# Editing a minibinder against a nuclear transport factor 2 family protein

The target is a nuclear transport factor 2 family protein from Actinomycetes.

Target sequence: MTRAELSPTVESYFDLMDGPDPARVIDVFTVDAVVVDDGRTYRGREEILGWLSGPASEFTTTSTRISAVQHATAADVVVLLVGDFPGGRVELRHHFVQEAGGLVSGLTIGV

Starting binder sequence: NEEEEDVEEAEELREEFRELIREKEKNGGPKDAGKLRLMRYKFQSAFEELMENRKDKKIREEALKNLRAVVRALQ

Predicted starting complex, target first:
Amino acid sequence: MTRAELSPTVESYFDLMDGPDPARVIDVFTVDAVVVDDGRTYRGREEILGWLSGPASEFTTTSTRISAVQHATAADVVVLLVGDFPGGRVELRHHFVQEAGGLVSGLTIGV
Amino acid sequence: NEEEEDVEEAEELREEFRELIREKEKNGGPKDAGKLRLMRYKFQSAFEELMENRKDKKIREEALKNLRAVVRALQ
Repeated sequence: MTRAELSPTVESYFDLMDGPDPARVIDVFTVDAVVVDDGRTYRGREEILGWLSGPASEFTTTSTRISAVQHATAADVVVLLVGDFPGGRVELRHHFVQEAGGLVSGLTIGV
Repeated sequence: NEEEEDVEEAEELREEFRELIREKEKNGGPKDAGKLRLMRYKFQSAFEELMENRKDKKIREEALKNLRAVVRALQ
């Protein structure tokens, strides 16, 4: 069995989050999608846009994908975030839930 | 004992952290959002590491160091 790559939609999420305009990430989500970020819930496009559009922090960070598993309608990705924040590093676990066609209907992020 | 003292300190730091985050989110507005999100991730990660590994003195010490650093950065 060959190793599957991440779906194009999940790859787009990370590419856009690393880019200059993370608000464009909204297009990977279904209209009624739910994001849960460290226990805080954002429902639908308006709330998710607010979550994506927060001001840049004073910290400079880099991210490295340290594991990734794509399933039929879900993906699990762990990202190592390194930067000049206190402690300097944290692993973030992402669980994506996808509808047919690939759009993300749910995203849970936590440590 | 040391384990119980470390757990008590972590719990006190968590309460202080929650108060600081609430104040910053209420008073700081959106300009702090990215900073606060990273600080919440790091605090939660260190707190869980301590509480899941209470018997390991080295893990407790490293976790407490991170918890203190996050709280101090918010003060």

All structures here are computed, and every verdict on binding is a prediction from a modelled interface, not a measurement.

## R to V at position 37 and R to Y at position 40

Q: Do these two binder edits improve predicted binding over the running best, our starting design?

A: No, predicted binding declines sharply. Both positions lie in the binder's second helix, where R37 grazes target D37 and W51, and R40 rests against the target's own R40 despite their like charges. The candidate cannot be placed reliably, and we cannot tell which edit is responsible.

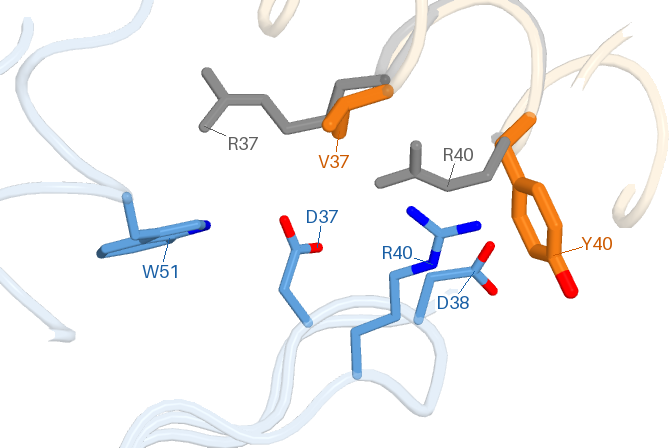
R to V at 37 and R to Y at 40, overlaid on the earlier pose near target D37, R40 and W51, with old side chains gray, new ones orange and target residues blue. Only one of the repeated predictions is pictured each time, with dashes for its possible hydrogen bonds; the text follows the consensus of the predictions, so the two can differ.

## G to Y at position 34

Q: Is G to Y at position 34 enhancing, neutral or detrimental for predicted affinity?

A: Strongly detrimental. Binder G34, in the second helix, skims target loop residues P55 and S57. With tyrosine, no dependable pose emerges. Glycine has no side chain, so a large, rigid ring may simply not fit.

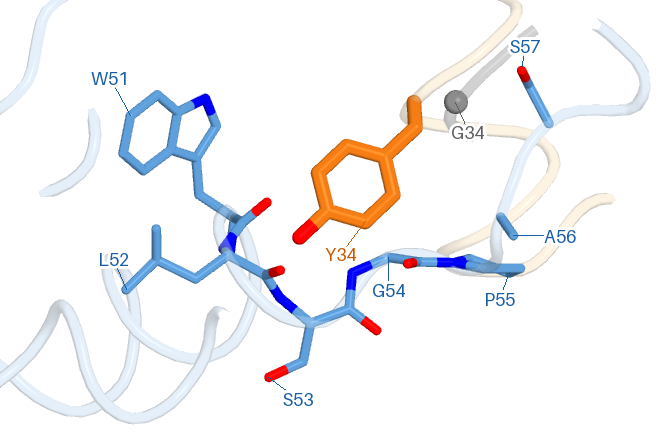
G to Y at 34, overlaid on the earlier pose beside target P55, A56 and S57.

## K to Y at position 42

Q: Does K to Y at position 42 lose or gain predicted affinity?

A: It loses affinity. Binder K42 lies against target G87 and hydrogen-bonds to the backbone of target R89. Tyrosine covers target F85, P86 and G87 but gives up that bond, while target P86 trades binder M39 for V70. The ring may be too bulky to settle against this loop.

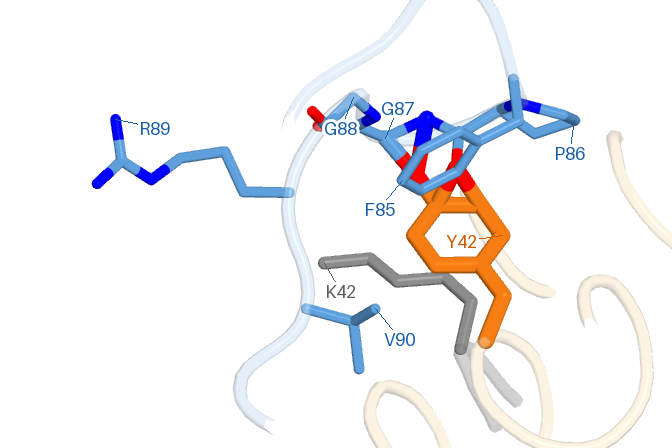
K to Y at 42, with target F85, P86, G87 and R89.

## R to Q at position 40 and S to E at position 45

Q: How is this candidate expected to bind, compared with the running best?

A: Far more weakly. The edits remove the arginine facing target R40 and replace the small serine touching target V111 with a longer, charged side chain. No trustworthy pose results, and either edit could be the cause.

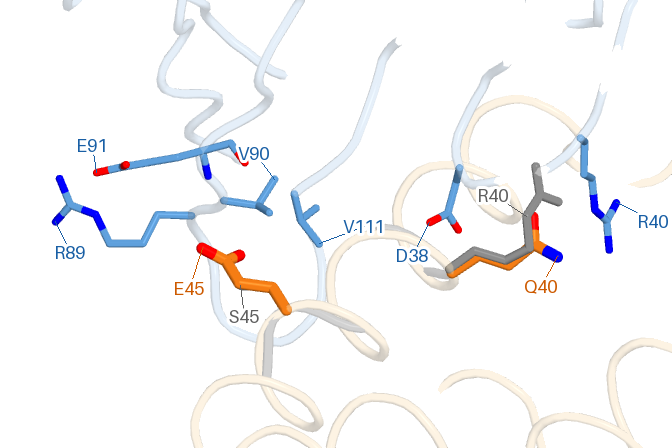
R to Q at 40 and S to E at 45, overlaid on the earlier pose near target R40 and V111.

## K to Y at position 35 and R to K at position 40

Q: What do these edits do to predicted binding?

A: They weaken it greatly. Binder K35 forms a salt bridge with target E58, which tyrosine cannot replace. Lysine at 40 keeps the charge but lacks arginine's broad, flat tip. The candidate's placement is uncertain, so both explanations remain open.

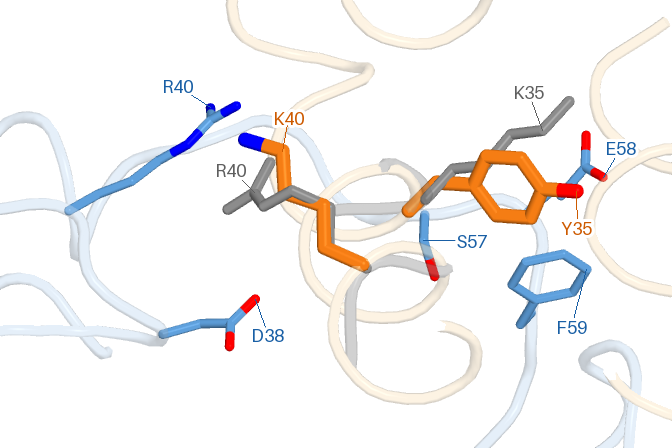
K to Y at 35 and R to K at 40, overlaid on the earlier pose near target R40, E58 and F59.

## S to N at position 45

Q: How would S to N at position 45 change the modelled interaction?

A: It would weaken it. Serine sits snugly against target V111, whereas asparagine only brushes it. Binder R37 gains contact with target D37, but binder Y41 stops packing there, and binder K35 loses its salt bridge to target E58. The larger polar group may nudge the helix out of position.

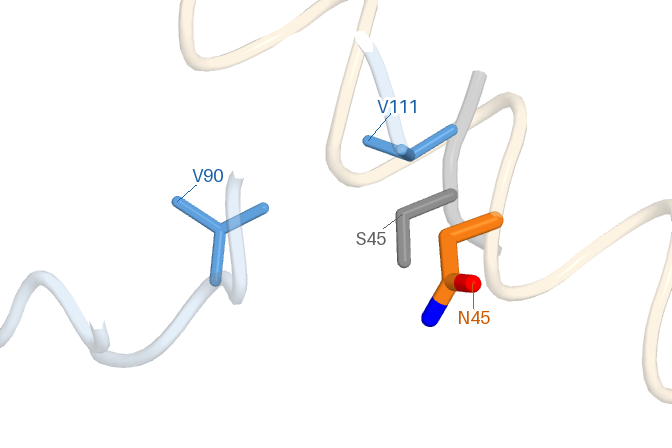
S to N at 45, with target V90 and V111.

## R to E at position 40

Q: Does R to E at position 40 improve predicted binding?

A: No, it declines steeply. We might expect glutamate to turn the like-charge pairing with target R40 into an attraction, yet no reliable pose forms. Target D38 is also nearby and may repel an acid. Every replacement of binder R40 has fared badly, though only this candidate isolates the position.

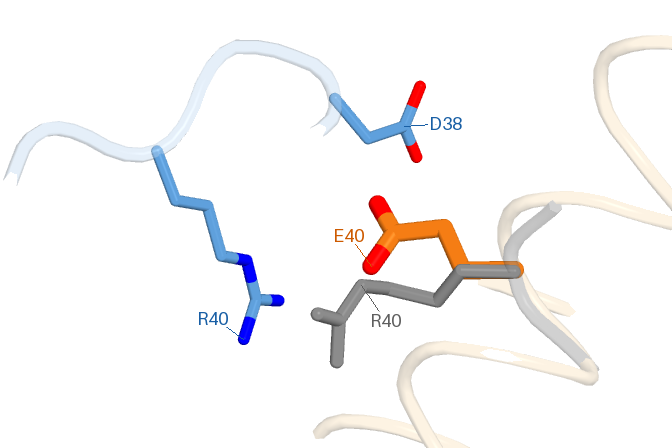
R to E at 40, overlaid on the earlier pose beside target D38 and R40.

## R to K at position 37

Q: How should we classify the predicted effect of R to K at position 37?

A: Enhancing. Where arginine only grazes target D37 and W51, lysine forms a salt bridge with D37 and lies against D38. Its compact charged tip seems to fit this acidic pair better. Binder R40 shifts its packing from target R40 to D38, and binder A73, in the third helix, reaches target P86. This candidate becomes the running best.

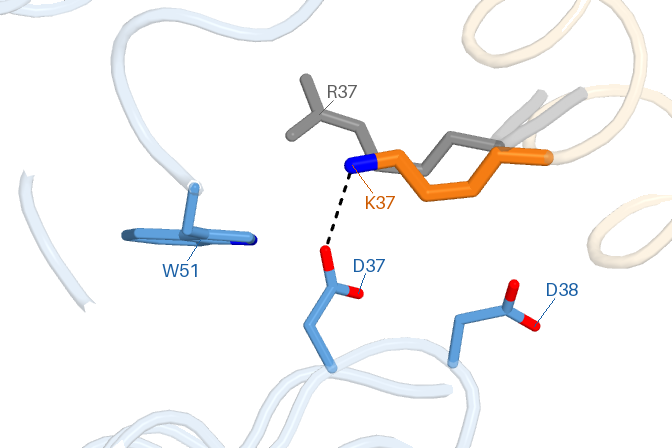
R to K at 37, with target D37, D38 and W51.

## K to V at position 42

Q: Is K to V at position 42 predicted to lose or gain affinity?

A: It gains affinity. Valine gives up lysine's contact with target G87 and its hydrogen bond to the target R89 backbone, nestling against target F85 and V90 instead. Binder K37 and R40 ease away from target D38, while binder A69 meets target P86. Tyrosine at 42 also reaches F85 but fares worse, so compact hydrophobic shape is the likely advantage. We carry the valine forward alongside K37.

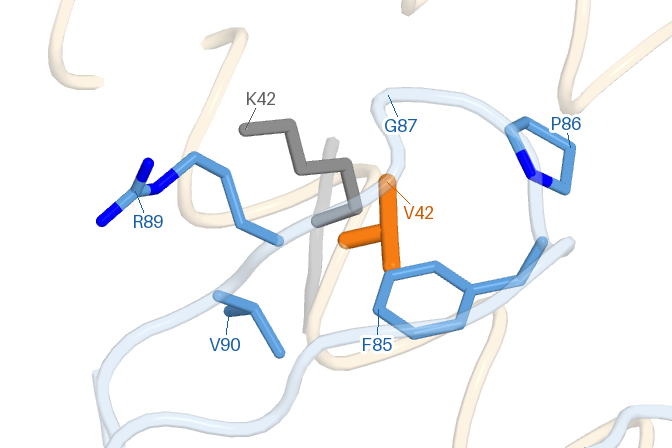
K to V at 42, with target F85, G87, R89 and V90.

## A to E at position 33 and G to M at position 34

Q: How does this candidate's predicted binding compare with the running best?

A: It binds more tightly. Binder position 33 exchanges alanine's packing against target P55 for a faint approach to target R40. Methionine at 34 rests on target S57, which glycine only skims, and binder K37 now presses against both target D37 and D38. A flexible chain may fit at 34 where tyrosine's ring does not, but neither edit can be credited alone. Both join the running best.

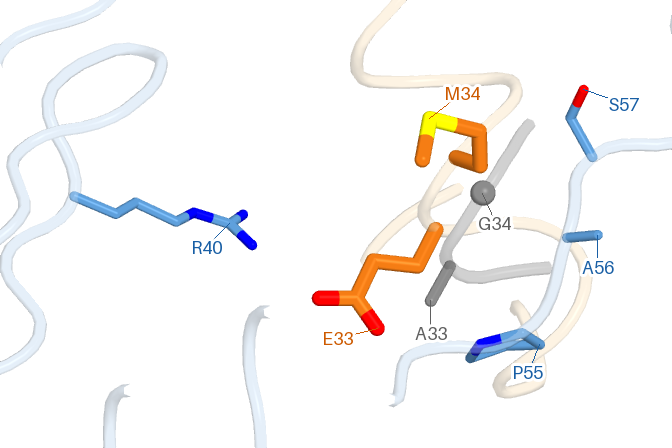
A to E at 33 and G to M at 34, with target R40, P55 and S57.

## P to A at position 30 and K to H at position 35

Q: What does this pair of edits do to modelled binding?

A: It weakens binding. Binder position 30 makes only glancing contact with target P55, before and after. Histidine at 35 keeps lysine's contact with target F59 and adds a hydrogen bond to target E58, while binder E33 gains a salt bridge to target R40. These contacts do not explain the decline, and either edit might cause it.

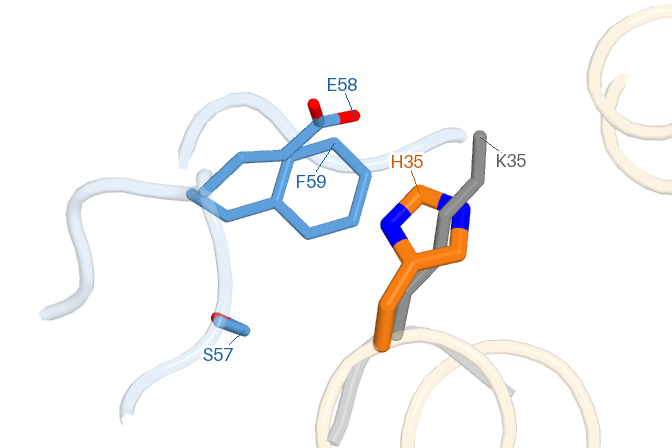
K to H at 35, with target S57, E58 and F59.

## Q to E at position 44

Q: How would Q to E at position 44 change the predicted interaction?

A: It likely wouldn't change it. The two side chains have similar shapes, and both lie against target V111, suggesting that shape matters more than charge here. A salt bridge appears between binder E33 and target R40, with no evident benefit. The running best keeps Q44.

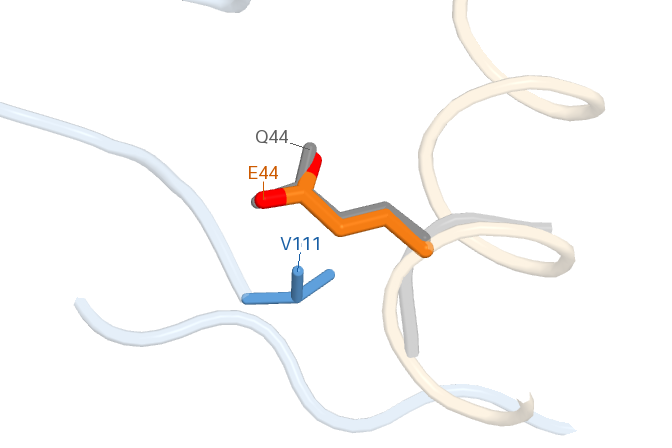
Q to E at 44, with target V111.

## V to A at position 70

Q: Does V to A at position 70 improve predicted binding?

A: No, it declines. This third-helix position only brushes target P86 with either side chain, but binder M39 shifts from target F59 to F85. Valine may help indirectly, by supporting the neighbouring helix. We keep it.

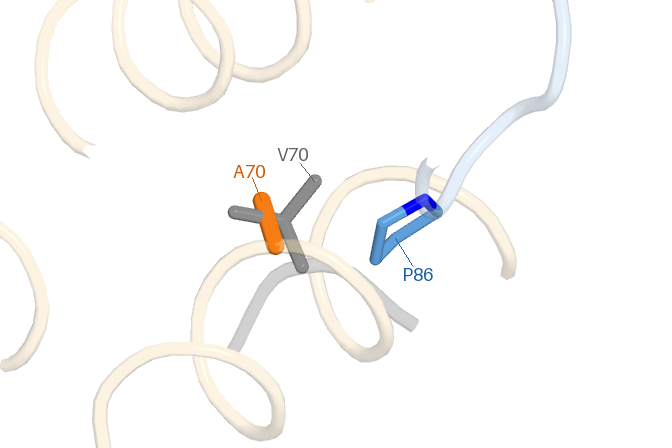
V to A at 70, with target P86.

## E to L at position 11

Q: Is the predicted effect of E to L at position 11 enhancing, neutral or detrimental?

A: Neutral. Neither side chain at this first-helix position makes lasting contact with the target, so added hydrophobic surface presumably has nothing to bind. The edit is not kept.

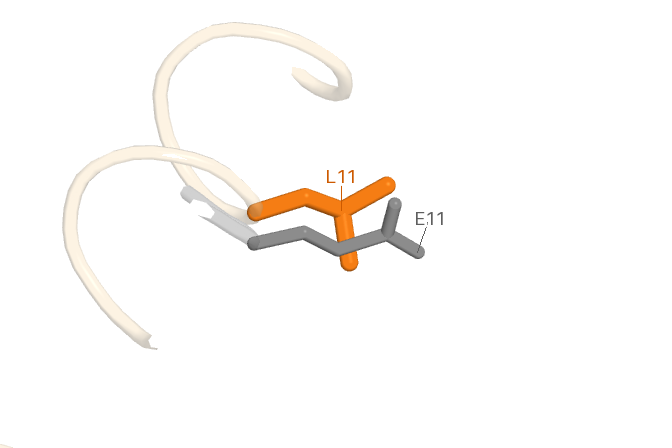
E to L at 11, with no target residue near enough to draw.

## L to I at position 38

Q: Does L to I at position 38 lose or gain predicted affinity?

A: Neither. Leucine touches target F59, and isoleucine extends that contact to target L81 and F85. Binder Y41 also reaches target V90, but binder M39 loses target F59. The hydrophobic packing seems rearranged more than improved, and L38 stays.

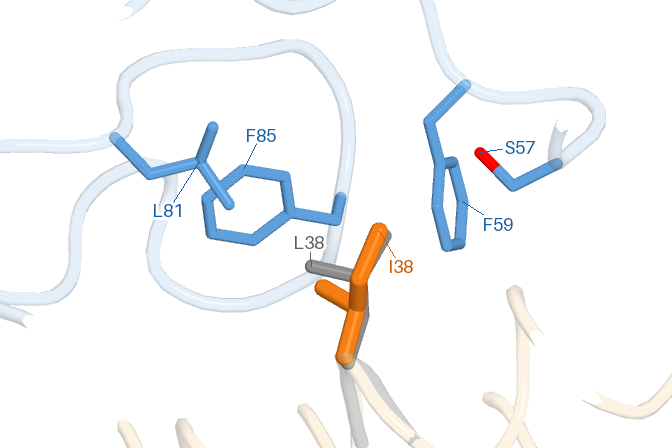
L to I at 38, with target F59, L81 and F85.

## A to S at position 46

Q: With A to S at position 46, how is the candidate expected to bind?

A: Much as the running best does. Although it adjoins binder S45, position 46 holds no consistent target contact with either residue, so the new hydroxyl probably has little to offer. We leave A46 in place.

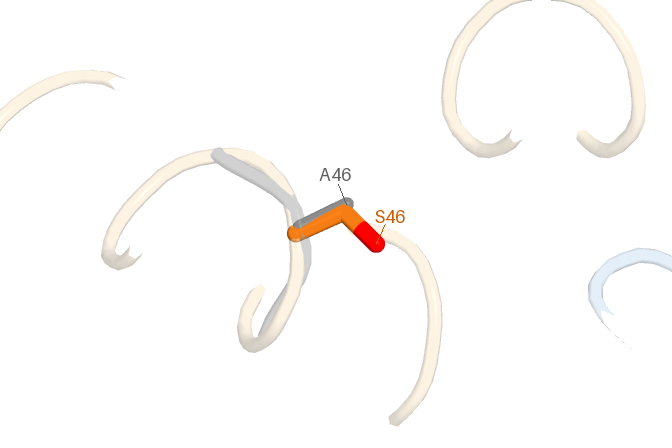
A to S at 46, with no target residue within drawing range.

## E to Y at position 33 and K to Y at position 37

Q: What do these edits do to predicted binding?

A: They weaken it drastically. Binder position 33 leaves target R40 to graze target G50, G54 and P55. Tyrosine at 37 leans on target W51, abandoning lysine's packing against target D37 and D38 and its salt bridge to D37. Binder A73 also loses target P86. The missing salt bridge is a plausible cause, though the two edits cannot be separated.

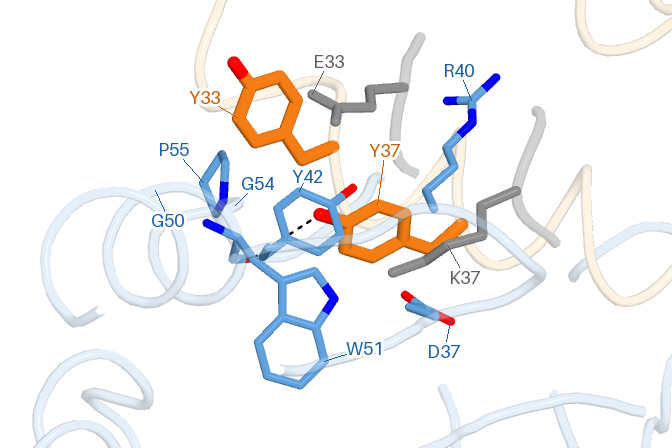
E to Y at 33 and K to Y at 37, with target D37, R40, W51 and P55.

## What this target wants from a binder

The best design overall carries A to E at position 33, G to M at position 34, R to K at position 37 and K to V at position 42. Its modelled interface is confident, and its predicted binding is far better than the starting design's.

Final binder sequence: NEEEEDVEEAEELREEFRELIREKEKNGGPKDEMKLKLMRYVFQSAFEELMENRKDKKIREEALKNLRAVVRALQ

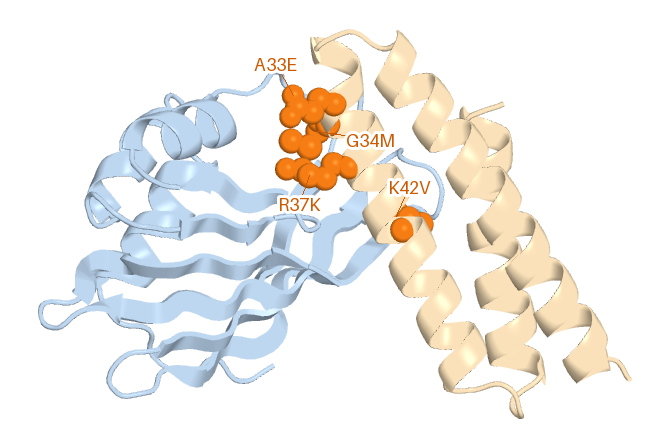
The final complex, with the target pale blue, the binder pale orange and side chains that differ from the start as orange spheres.

The binder's second helix carries most of the interface. Opposite the target's acidic pair, the predictions favor lysine at 37 and arginine at 40, which form salt bridges to target D37 and D38 respectively. Binder Y41, never edited, hydrogen-bonds to target D37 and lies against target D38, L92 and V111. From the first helix, binder E25 pairs with target R40.

Along the target's loops, the predictions favor nonpolar side chains without bulky rings: binder V42 against target F85, leucine or isoleucine at 38 against target F59, and M34, introduced together with E33, against target S57. Binder K35 and M39 also cover target F59, while M39 and A73 meet target P86. Beside target V111, small serine suits position 45, and position 44 accepts glutamine or glutamate.

The predictions argue against tyrosine at 34 or 42, asparagine at 45, alanine at 70 and replacing binder R40, especially with an acid. Candidates that replace K35 or put an uncharged residue at 37 also fare worse, though each carries a second edit. Extra contacts alone do not ensure better predicted binding; fit and charge placement appear to matter more.